Engineer: The site is a helical surface on a STAS/SEC14 domain-containing protein from Paenibacillus, where leucines and alanines lie among charged and amide side chains. How does a nanobody cover the greasy parts while accommodating their polar neighbours?

The target is: MSSNTVIEIDKAKKVVHAVLDGFPAPDAAAKTLQNYNNIVGGIDAKEYSLLIDCAKMGVFQPESVPALEKLFKLYMETGFKHVVFVNPTNTVAAMQLRRIARGVQGFTGQFVDSAEKAWEVCAK

The starting nanobody, numbered sequentially rather than by an antibody scheme, is: QVQLQESGGGLVQAGGSLRLSCAASGNNFSKHIMGWYRQAPGKEREFVAAILLNILEIYADSVKGRFTISRDNAKNTVYLQMNSLKPEDTAVYYCASDIEDYWGQGTQVTVSS

The predicted pose of the binder on its target:
């Protein structure tokens, strides 16, 4: 299955913008992770915000939980100024993500209900 | 520049275990994604596993649950622990840095029936 995850950088607004709406095949996931690593390696992460748009994320299976926990841990350890998640519109998926966040030590991400609100938080 | 040297390959019976090592040289080992690929005779090279930091591991479906990737940043070394080996795991295993940017010479793994 092709990856639906996209990671881009907006240097003018100092936002790294990711869309998280599925689970790509392993080799595609590895390439997406390399793109993330390249982006954050080329900036001073503490001056940037990370915006993760989960609006289209569906309900996911229990075996996906460990990978998402590790991904959230990576986001926390990168050292962004703000980490902001757009809640899935699917309420069960939103509850699943919040459960994952509660299990991640040191989680300081903010959940908001729209991309517009997420960009407002990143601008602070 | 990154230079990579694999070791630990060999002949093993099905159901057995083997641990591959990859010694890396160069700057900033801890910041690189390290990974393993394999290529069986007559087949395309395929992804096996990758690791970023000591946080996030990705595995091909065919090895998930049997193989474990890990790294020791103090020794600039990445490992692949291979358990429950099958004849279809027979291949040359390549260590890679930054997915497809740098490759080692490869180490042969042969799993006999």
């Amino acid at each position: 299955m092709s990856s639906n995850t996209v990671i881009e950088i907006d240097k003018a607004k100092k936002v790294v913008h990711a869309v998280l709406d599925g689970f790509p095949a392993p080799d595609a996931a590895a390439k997406t992770l390399q793109n993330y690593n390249n982006i954050v390696g080329g900036i001073d992460a503490k001056e940037y915000s990370l915006l993760i748009d989960c609006a289209k994320m569906g309900v996911f299976q229990p075996e996906s939980v460990p990978a998402l926990e590790k991904l959230f841990k990576l986001y926390m350890e990168t050292g962004f100024k703000h980490v902001v998640f757009v809640n899935p519109t699917n309420t069960v998926a939103a509850m699943q993500l919040r459960r994952i966040a509660r299990g991640v030590q040191g989680f300081t991400g903010q959940f908001v209900d729209s991309a517009e609100k997420a960009w407002e938080v990143c601008a602070k | 520049q990154v230079q990579l040297q694999e070791s630990g390959g060999g002949l093993v019976q099905a159901g057995g275990s083997l641990r591959l090592s990859c010694a890396a040289s160069g700057n900033n080992f801890s910041k690189h994604i390290m990974g393993w690929y394999r290529q069986a005779p007559g087949k395309e090279r395929e992804f096996v596993a990758a690791i970023l930091l000591n946080i996030l591991e990705i595995y091909a479906d065919s090895v998930k649950g049997r193989f474990t990737i890990s790294r020791d940043n103090a020794k600039n070394t990445v490992y692949l622990q291979m358990n429950s080996l099958k004849p279809e795991d027979t291949a040359v295993y390549y260590c890679a840095s930054d997915i497809e940017d740098y490759w080692g010479q490869g180490t042969q793994v042969t799993v006999s029936s």

Analyst: We can take each mutant against the template, meaning the best design so far. All structures and outcomes here are computed, and experiments might show otherwise.

Engineer: Take valine in place of the binder's Ile58 in CDR2, with proline in place of Ile99 in CDR3. Ile58 rests on the target's Pro26, Ala29, Ala30 and Leu33, and Ile99 on Ala30 and Gln34. Would that be expected to raise or lower binding?

Analyst: It is predicted to lower it sharply. No reliable bound arrangement emerges. Valine shortens one hydrophobic contact and proline constrains a loop, so either could be responsible.

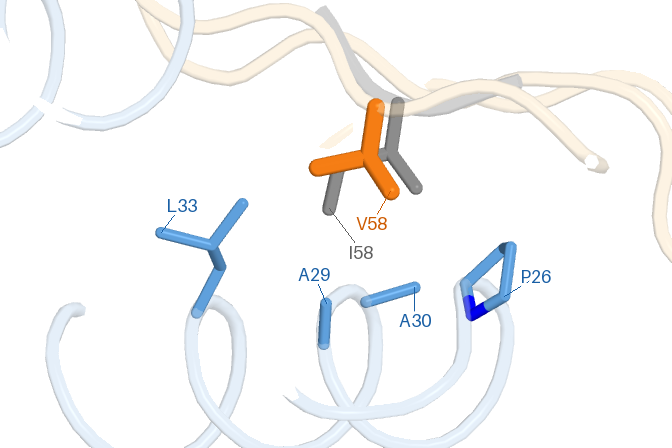
Valine in place of Ile58 near target Pro26, Ala29, Ala30 and Leu33, with the old side chain gray, the new one orange and target residues blue. Each close-up shows one of several predicted models, with close polar atoms joined by dashes; only those that persist from model to model count as bonds in the text.

Engineer: Imagine lysine in place of Leu53, a CDR2 residue that only grazes the target's Leu74. How would predicted affinity compare?

Analyst: Predicted affinity is higher, and this becomes the template. Lysine also just grazes Leu74, while the binder's Leu52 gains contact with target Asn37. A charged group may suit this peripheral position better than leucine.

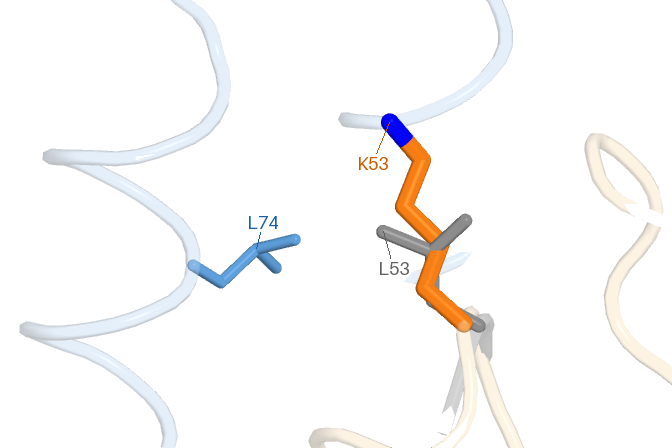
Lysine in place of Leu53, beside target Leu74.

Engineer: What happens with glycine in place of Leu56 and valine in place of Ile58? In CDR2, Leu56 lies against target Leu33, Lys70 and Leu71, and Ile58 against Pro26, Ala29 and Ala30.

Analyst: Predicted binding deteriorates greatly. The nanobody docks differently, with Gly56 making no lasting contact and Val58 meeting target Val92. Losing so much hydrophobic surface plausibly undoes the original fit.

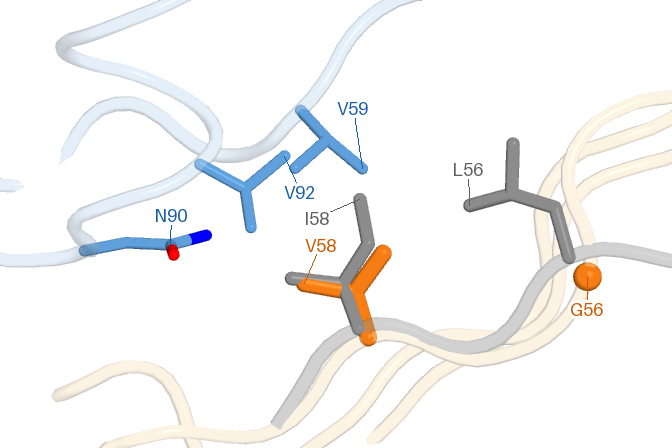
Glycine in place of Leu56 and valine in place of Ile58, with target Val59, Asn90 and Val92.

Engineer: Ala50, in CDR2, just brushes the target's Ala30. How does leucine in place of Ala50 stack up against the template?

Analyst: Far behind it in predicted binding. Leucine presses on Ala30, but the binder's framework Phe47 loses target Asp27 and Ala30, and its Asp98 loses Gln34. The larger side chain seems to prop the surfaces apart.

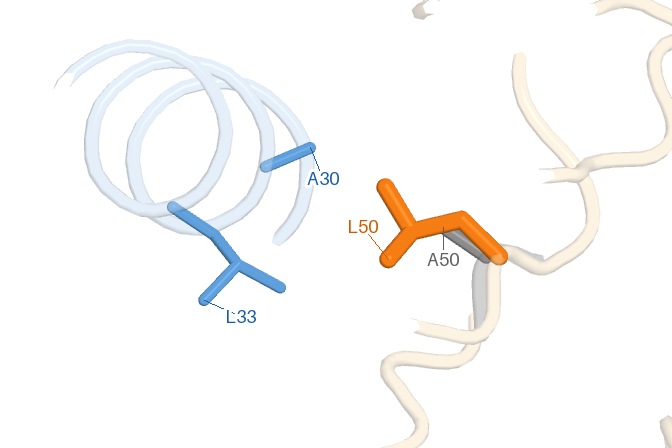
Leucine in place of Ala50, near target Ala30 and Leu33.

Engineer: Ile55, in CDR2, spans target Lys73, Leu74 and Glu77. Does valine in place of Ile55 improve predicted binding, or is it a liability?

Analyst: It's a predicted liability. Valine keeps only Lys73, although the binder's Ile99 picks up target Lys31. Isoleucine's extra carbon probably supplies useful reach along this helix.

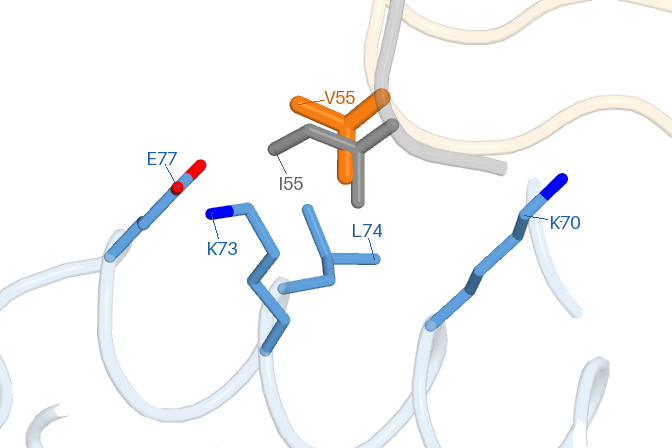
Valine in place of Ile55, with target Lys70, Lys73, Leu74 and Glu77.

Engineer: The binder's Ile33, in CDR1, sits against the target's Leu33 and Gln34. Would leucine in place of Ile33 be expected to raise or lower binding?

Analyst: Raise it, according to the predictions, and the substitution is carried forward. Leucine keeps the same partners. The binder's Ile99 gains contact with target Lys31, while its Glu100 loses a salt bridge to that lysine. Leucine's branching may fit better, and that salt bridge appears dispensable.

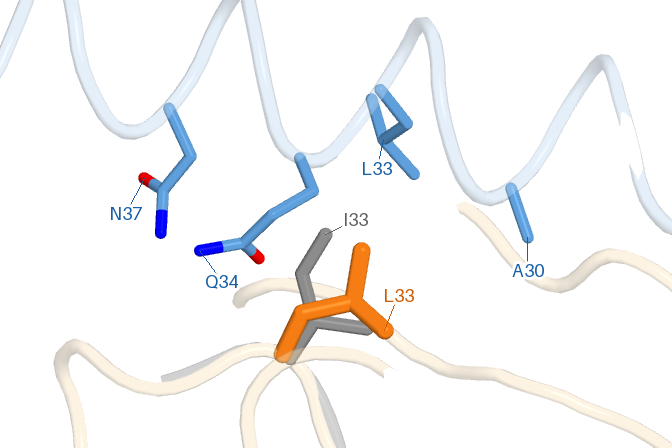
Leucine in place of Ile33, with target Ala30, Leu33, Gln34 and Asn37.

Engineer: Imagine phenylalanine in place of Leu56, which touches target Leu33, Lys70 and Leu71. How would modelled affinity compare?

Analyst: Lower than the template's, by prediction. The ring meets the same residues, so the contacts don't explain the drop. A flat, bulky group may fit less comfortably between these helices.

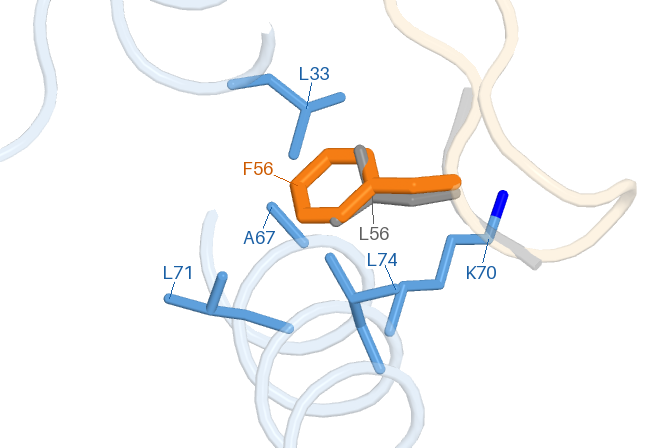
Phenylalanine in place of Leu56, among target Leu33, Ala67, Lys70, Leu71 and Leu74.

Engineer: What happens with tyrosine in place of Ala50, given alanine's faint contact with target Ala30?

Analyst: Binding is expected to deteriorate badly. Tyrosine lies against Ala30, as leucine does. Both enlargements add contact yet fare poorly, which suggests there is little room here.

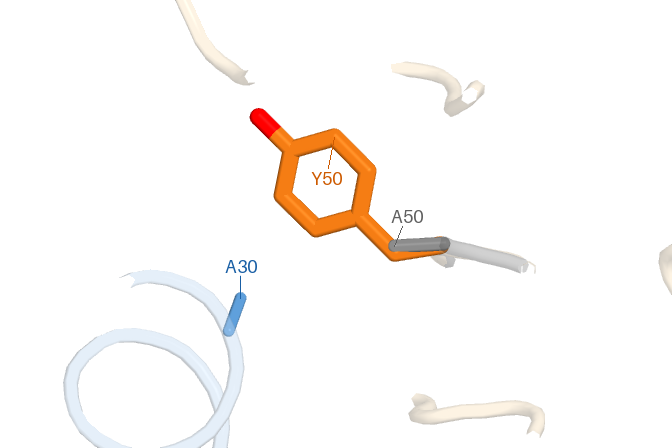
Tyrosine in place of Ala50, facing target Ala30.

Engineer: How does proline in place of Leu56 stack up, again at the contact with target Leu33, Lys70 and Leu71?

Analyst: Far behind in the predictions, with no dependable docking. Proline lacks leucine's reach and restricts the backbone, so it may distort CDR2 as well.

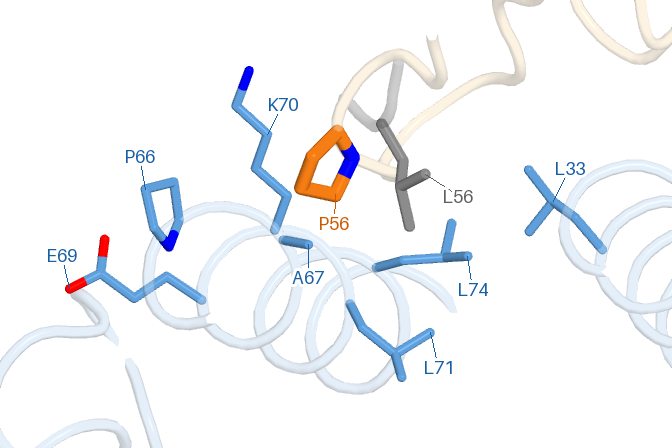
Proline in place of Leu56, overlaid near target Leu33, Lys70, Leu71 and Leu74.

Engineer: Consider valine in place of Leu52 with lysine in place of Ile55, both in CDR2. Leu52 touches target Leu33, Asn37 and Leu74, and Ile55 touches Lys73, Leu74 and Glu77. Improvement or liability?

Analyst: A severe predicted liability, leaving no convincing complex. Valine may fall short of the target's leucines, and lysine brings positive charge near Lys73, but their effects can't be separated.

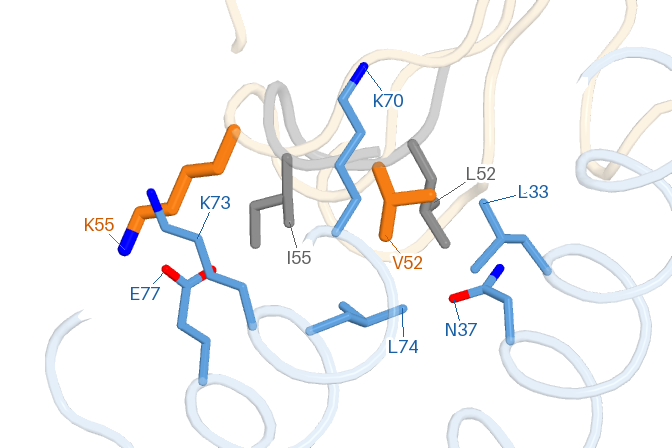
Valine in place of Leu52 and lysine in place of Ile55, with target Leu33, Asn37, Lys73, Leu74 and Glu77.

Engineer: With leucine now at binder position 33, Ile55 still meets target Lys73, Leu74 and Glu77. Would valine in place of Ile55 be predicted to raise or lower binding here?

Analyst: It is expected to lower it. This time valine holds Lys73 and Leu74, but it again misses Glu77. That supports the idea that length matters here.

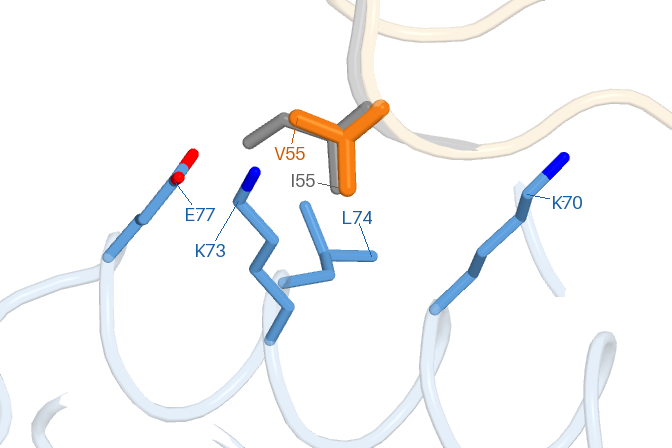
Valine in place of Ile55, alongside target Lys70, Lys73, Leu74 and Glu77.

Engineer: Imagine tyrosine in place of Leu56, against target Leu33, Lys70 and Leu71. How would expected affinity compare?

Analyst: Modelled affinity is lower. Tyrosine retains those partners, just as phenylalanine does. Since both lose ground, the ring is a likelier cause than the hydroxyl.

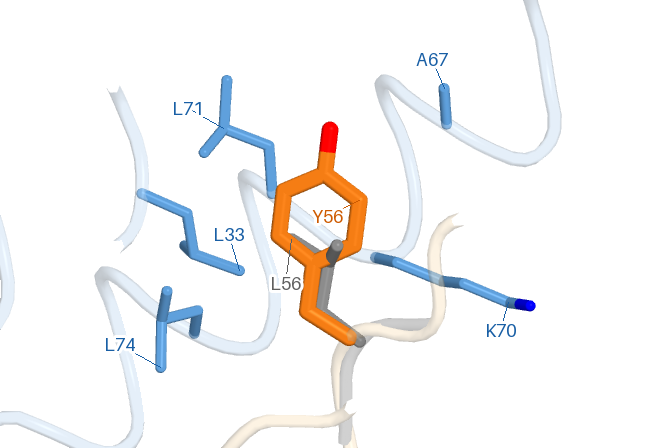
Tyrosine in place of Leu56, among target Leu33, Ala67, Lys70, Leu71 and Leu74.

Engineer: What happens with alanine in place of Ile58 and lysine in place of Tyr59? Ile58 covers target Pro26, Ala29, Ala30 and Leu33, while its CDR2 neighbour only skims Pro26.

Analyst: Predicted binding falls steeply. Alanine loses Leu33 and hardly reaches the others, and lysine still only skims Pro26. Uncovering that hydrophobic patch is a plausible cause, though the lysine could contribute.

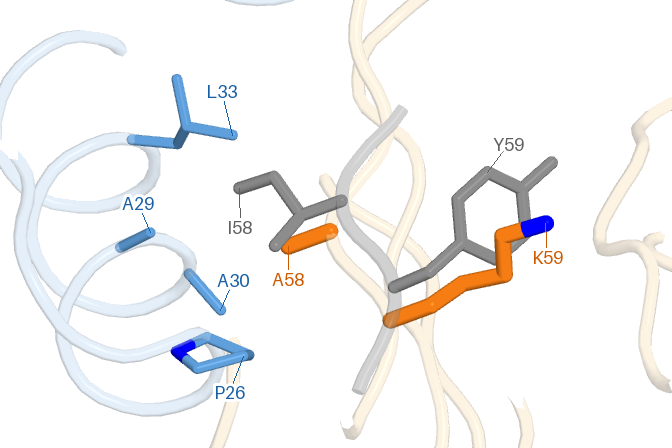
Alanine in place of Ile58 and lysine in place of Tyr59, with target Pro26, Ala29, Ala30 and Leu33.

Engineer: How does asparagine in place of Leu52 stack up? The leucine contacts target Leu33, Asn37 and Leu74.

Analyst: Behind the template in expected binding. Asparagine keeps Leu33 and hydrogen-bonds to Asn37, but gives up Leu74. The binder's Lys31 also loses its backbone hydrogen bond to Asn37, and its Ile58 loses target Leu33. The new bond apparently cannot repay those losses.

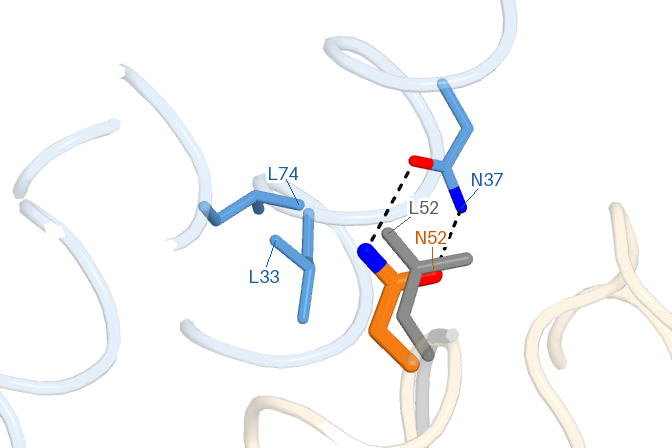
Asparagine in place of Leu52, with target Leu33, Asn37 and Leu74.

Engineer: Is glycine in place of Leu56, on its own, an improvement or a liability? It takes away the side chain touching target Leu33, Lys70 and Leu71.

Analyst: A major predicted liability, with no trustworthy binding geometry. This substitution is damaging even with Ile58 intact, probably because it leaves a hydrophobic gap and loosens the loop.

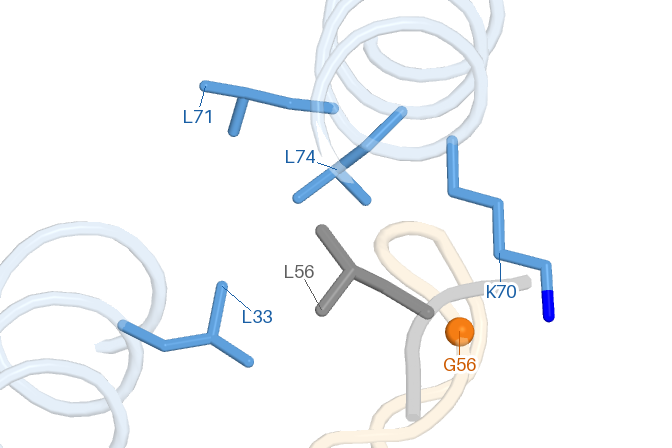
Glycine in place of Leu56, overlaid near target Leu33, Lys70, Leu71 and Leu74.

Engineer: Take valine in place of Leu56 with leucine in place of Ile99. Leu56 meets target Leu33, Lys70 and Leu71, and Ile99 meets Ala30, Lys31 and Gln34. Would binding be expected to rise or fall?

Analyst: It is predicted to rise, and both substitutions enter the template. Val56 keeps Leu33 and Lys70 and trades Leu71 for Leu74, while Leu99 keeps isoleucine's partners. Both stay aliphatic and may refine the fit, but neither can be credited alone.

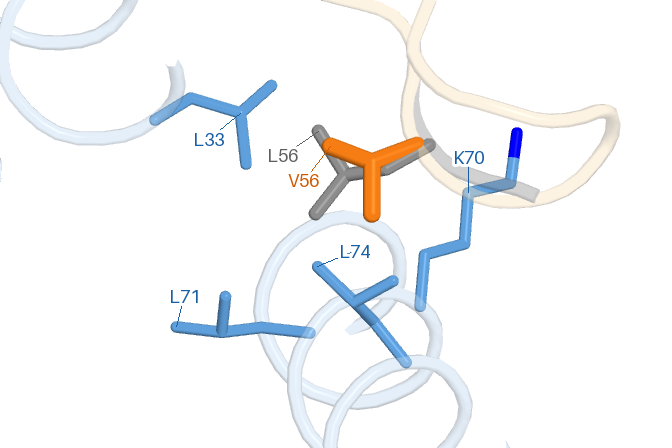
Valine in place of Leu56, with target Leu33, Lys70, Leu71 and Leu74.

Engineer: Imagine glutamine in place of the binder's Leu33, which lies on the target's Leu33 and Gln34. How would computed affinity compare?

Analyst: Predicted affinity is roughly unchanged, so the template stays. Glutamine hydrogen-bonds to target Gln34 and the backbone of Ala30, and the binder's Asp98 gains a hydrogen bond to Gln34. These polar contacts seem to offset the lost hydrophobic packing.

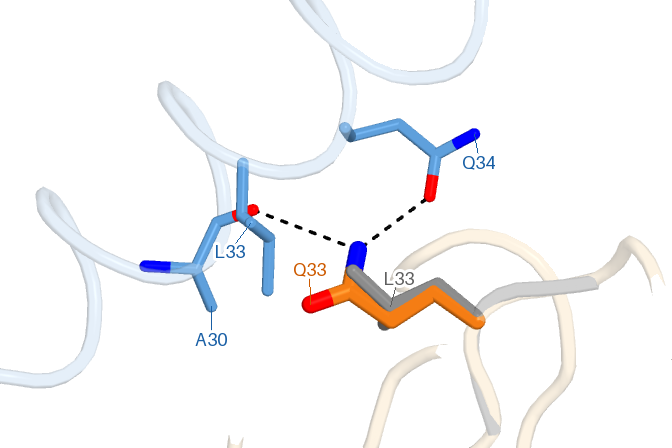
Glutamine in place of the binder's Leu33, with target Ala30, Leu33 and Gln34.

Engineer: What happens with alanine in place of that same Leu33, at its contact with target Leu33 and Gln34?

Analyst: Computed binding deteriorates greatly. Alanine scarcely reaches target Gln34 and Asn37. The binder's Asp98 also loses Gln34, and its Leu99 loses target Lys31. The position seems to need a side chain long enough to bridge the gap, polar or not.

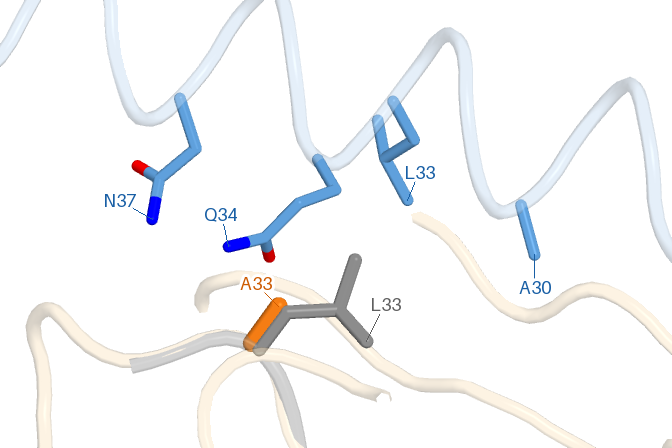
Alanine in place of the binder's Leu33, with target Ala30, Leu33, Gln34 and Asn37.

Engineer: How does tyrosine in place of Leu52 stack up, given leucine's contacts with target Leu33, Asn37 and Leu74?

Analyst: Roughly level in predicted binding, so leucine stays. Tyrosine keeps those partners, adds target Tyr36 and hydrogen-bonds to Asn37. Unlike asparagine it still covers Leu74, which may be why it is tolerated, but its extra contacts bring no clear gain.

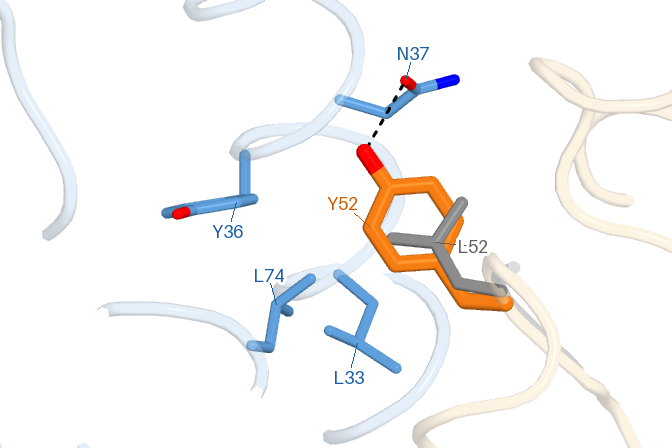
Tyrosine in place of Leu52, with target Leu33, Tyr36, Asn37 and Leu74.

Engineer: Which design comes out best overall?

Analyst: The one carrying Leu33, Lys53, Val56 and Leu99. It is predicted to bind far better than the start, with a confidently modelled interface.

Its sequence is: QVQLQESGGGLVQAGGSLRLSCAASGNNFSKHLMGWYRQAPGKEREFVAAILKNIVEIYADSVKGRFTISRDNAKNTVYLQMNSLKPEDTAVYYCASDLEDYWGQGTQVTVSS

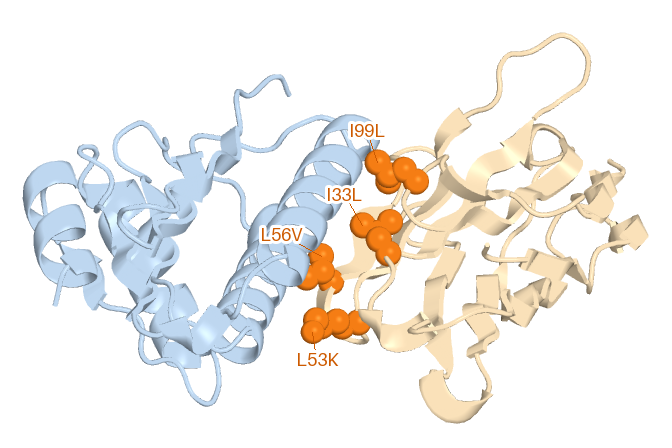
The final complex, with the target pale blue, the binder pale orange and side chains that differ from the start as orange spheres.

Engineer: So what does this target want from a binder?

Analyst: The predictions favor hydrophobic coverage of the target's Leu33, Leu74 and the patch around Ala30, largely from CDR2. On the binder, that means leucine or tyrosine at 52, isoleucine at 55, and an aliphatic residue at 56, best as valine paired with Leu99. Ile58 looks worth keeping, though it is only ever changed alongside another residue. Binder position 33 suits leucine or glutamine, position 50 suits the small alanine, and peripheral 53 prefers lysine to leucine.

Around that core, the modelled binder keeps Phe47 on target Pro26, Asp27 and Ala30, and Asp98 on Gln34. Its Glu57 forms a salt bridge with Lys70, and its Lys31 backbone hydrogen-bonds to Asn37.

The predictions disfavor bulk at 50, glycine, proline or aromatic rings at 56, asparagine at 52, and shorter side chains at 33 or 55. Added contacts and hydrogen bonds are not enough in themselves, and the fit of each side chain appears to matter more.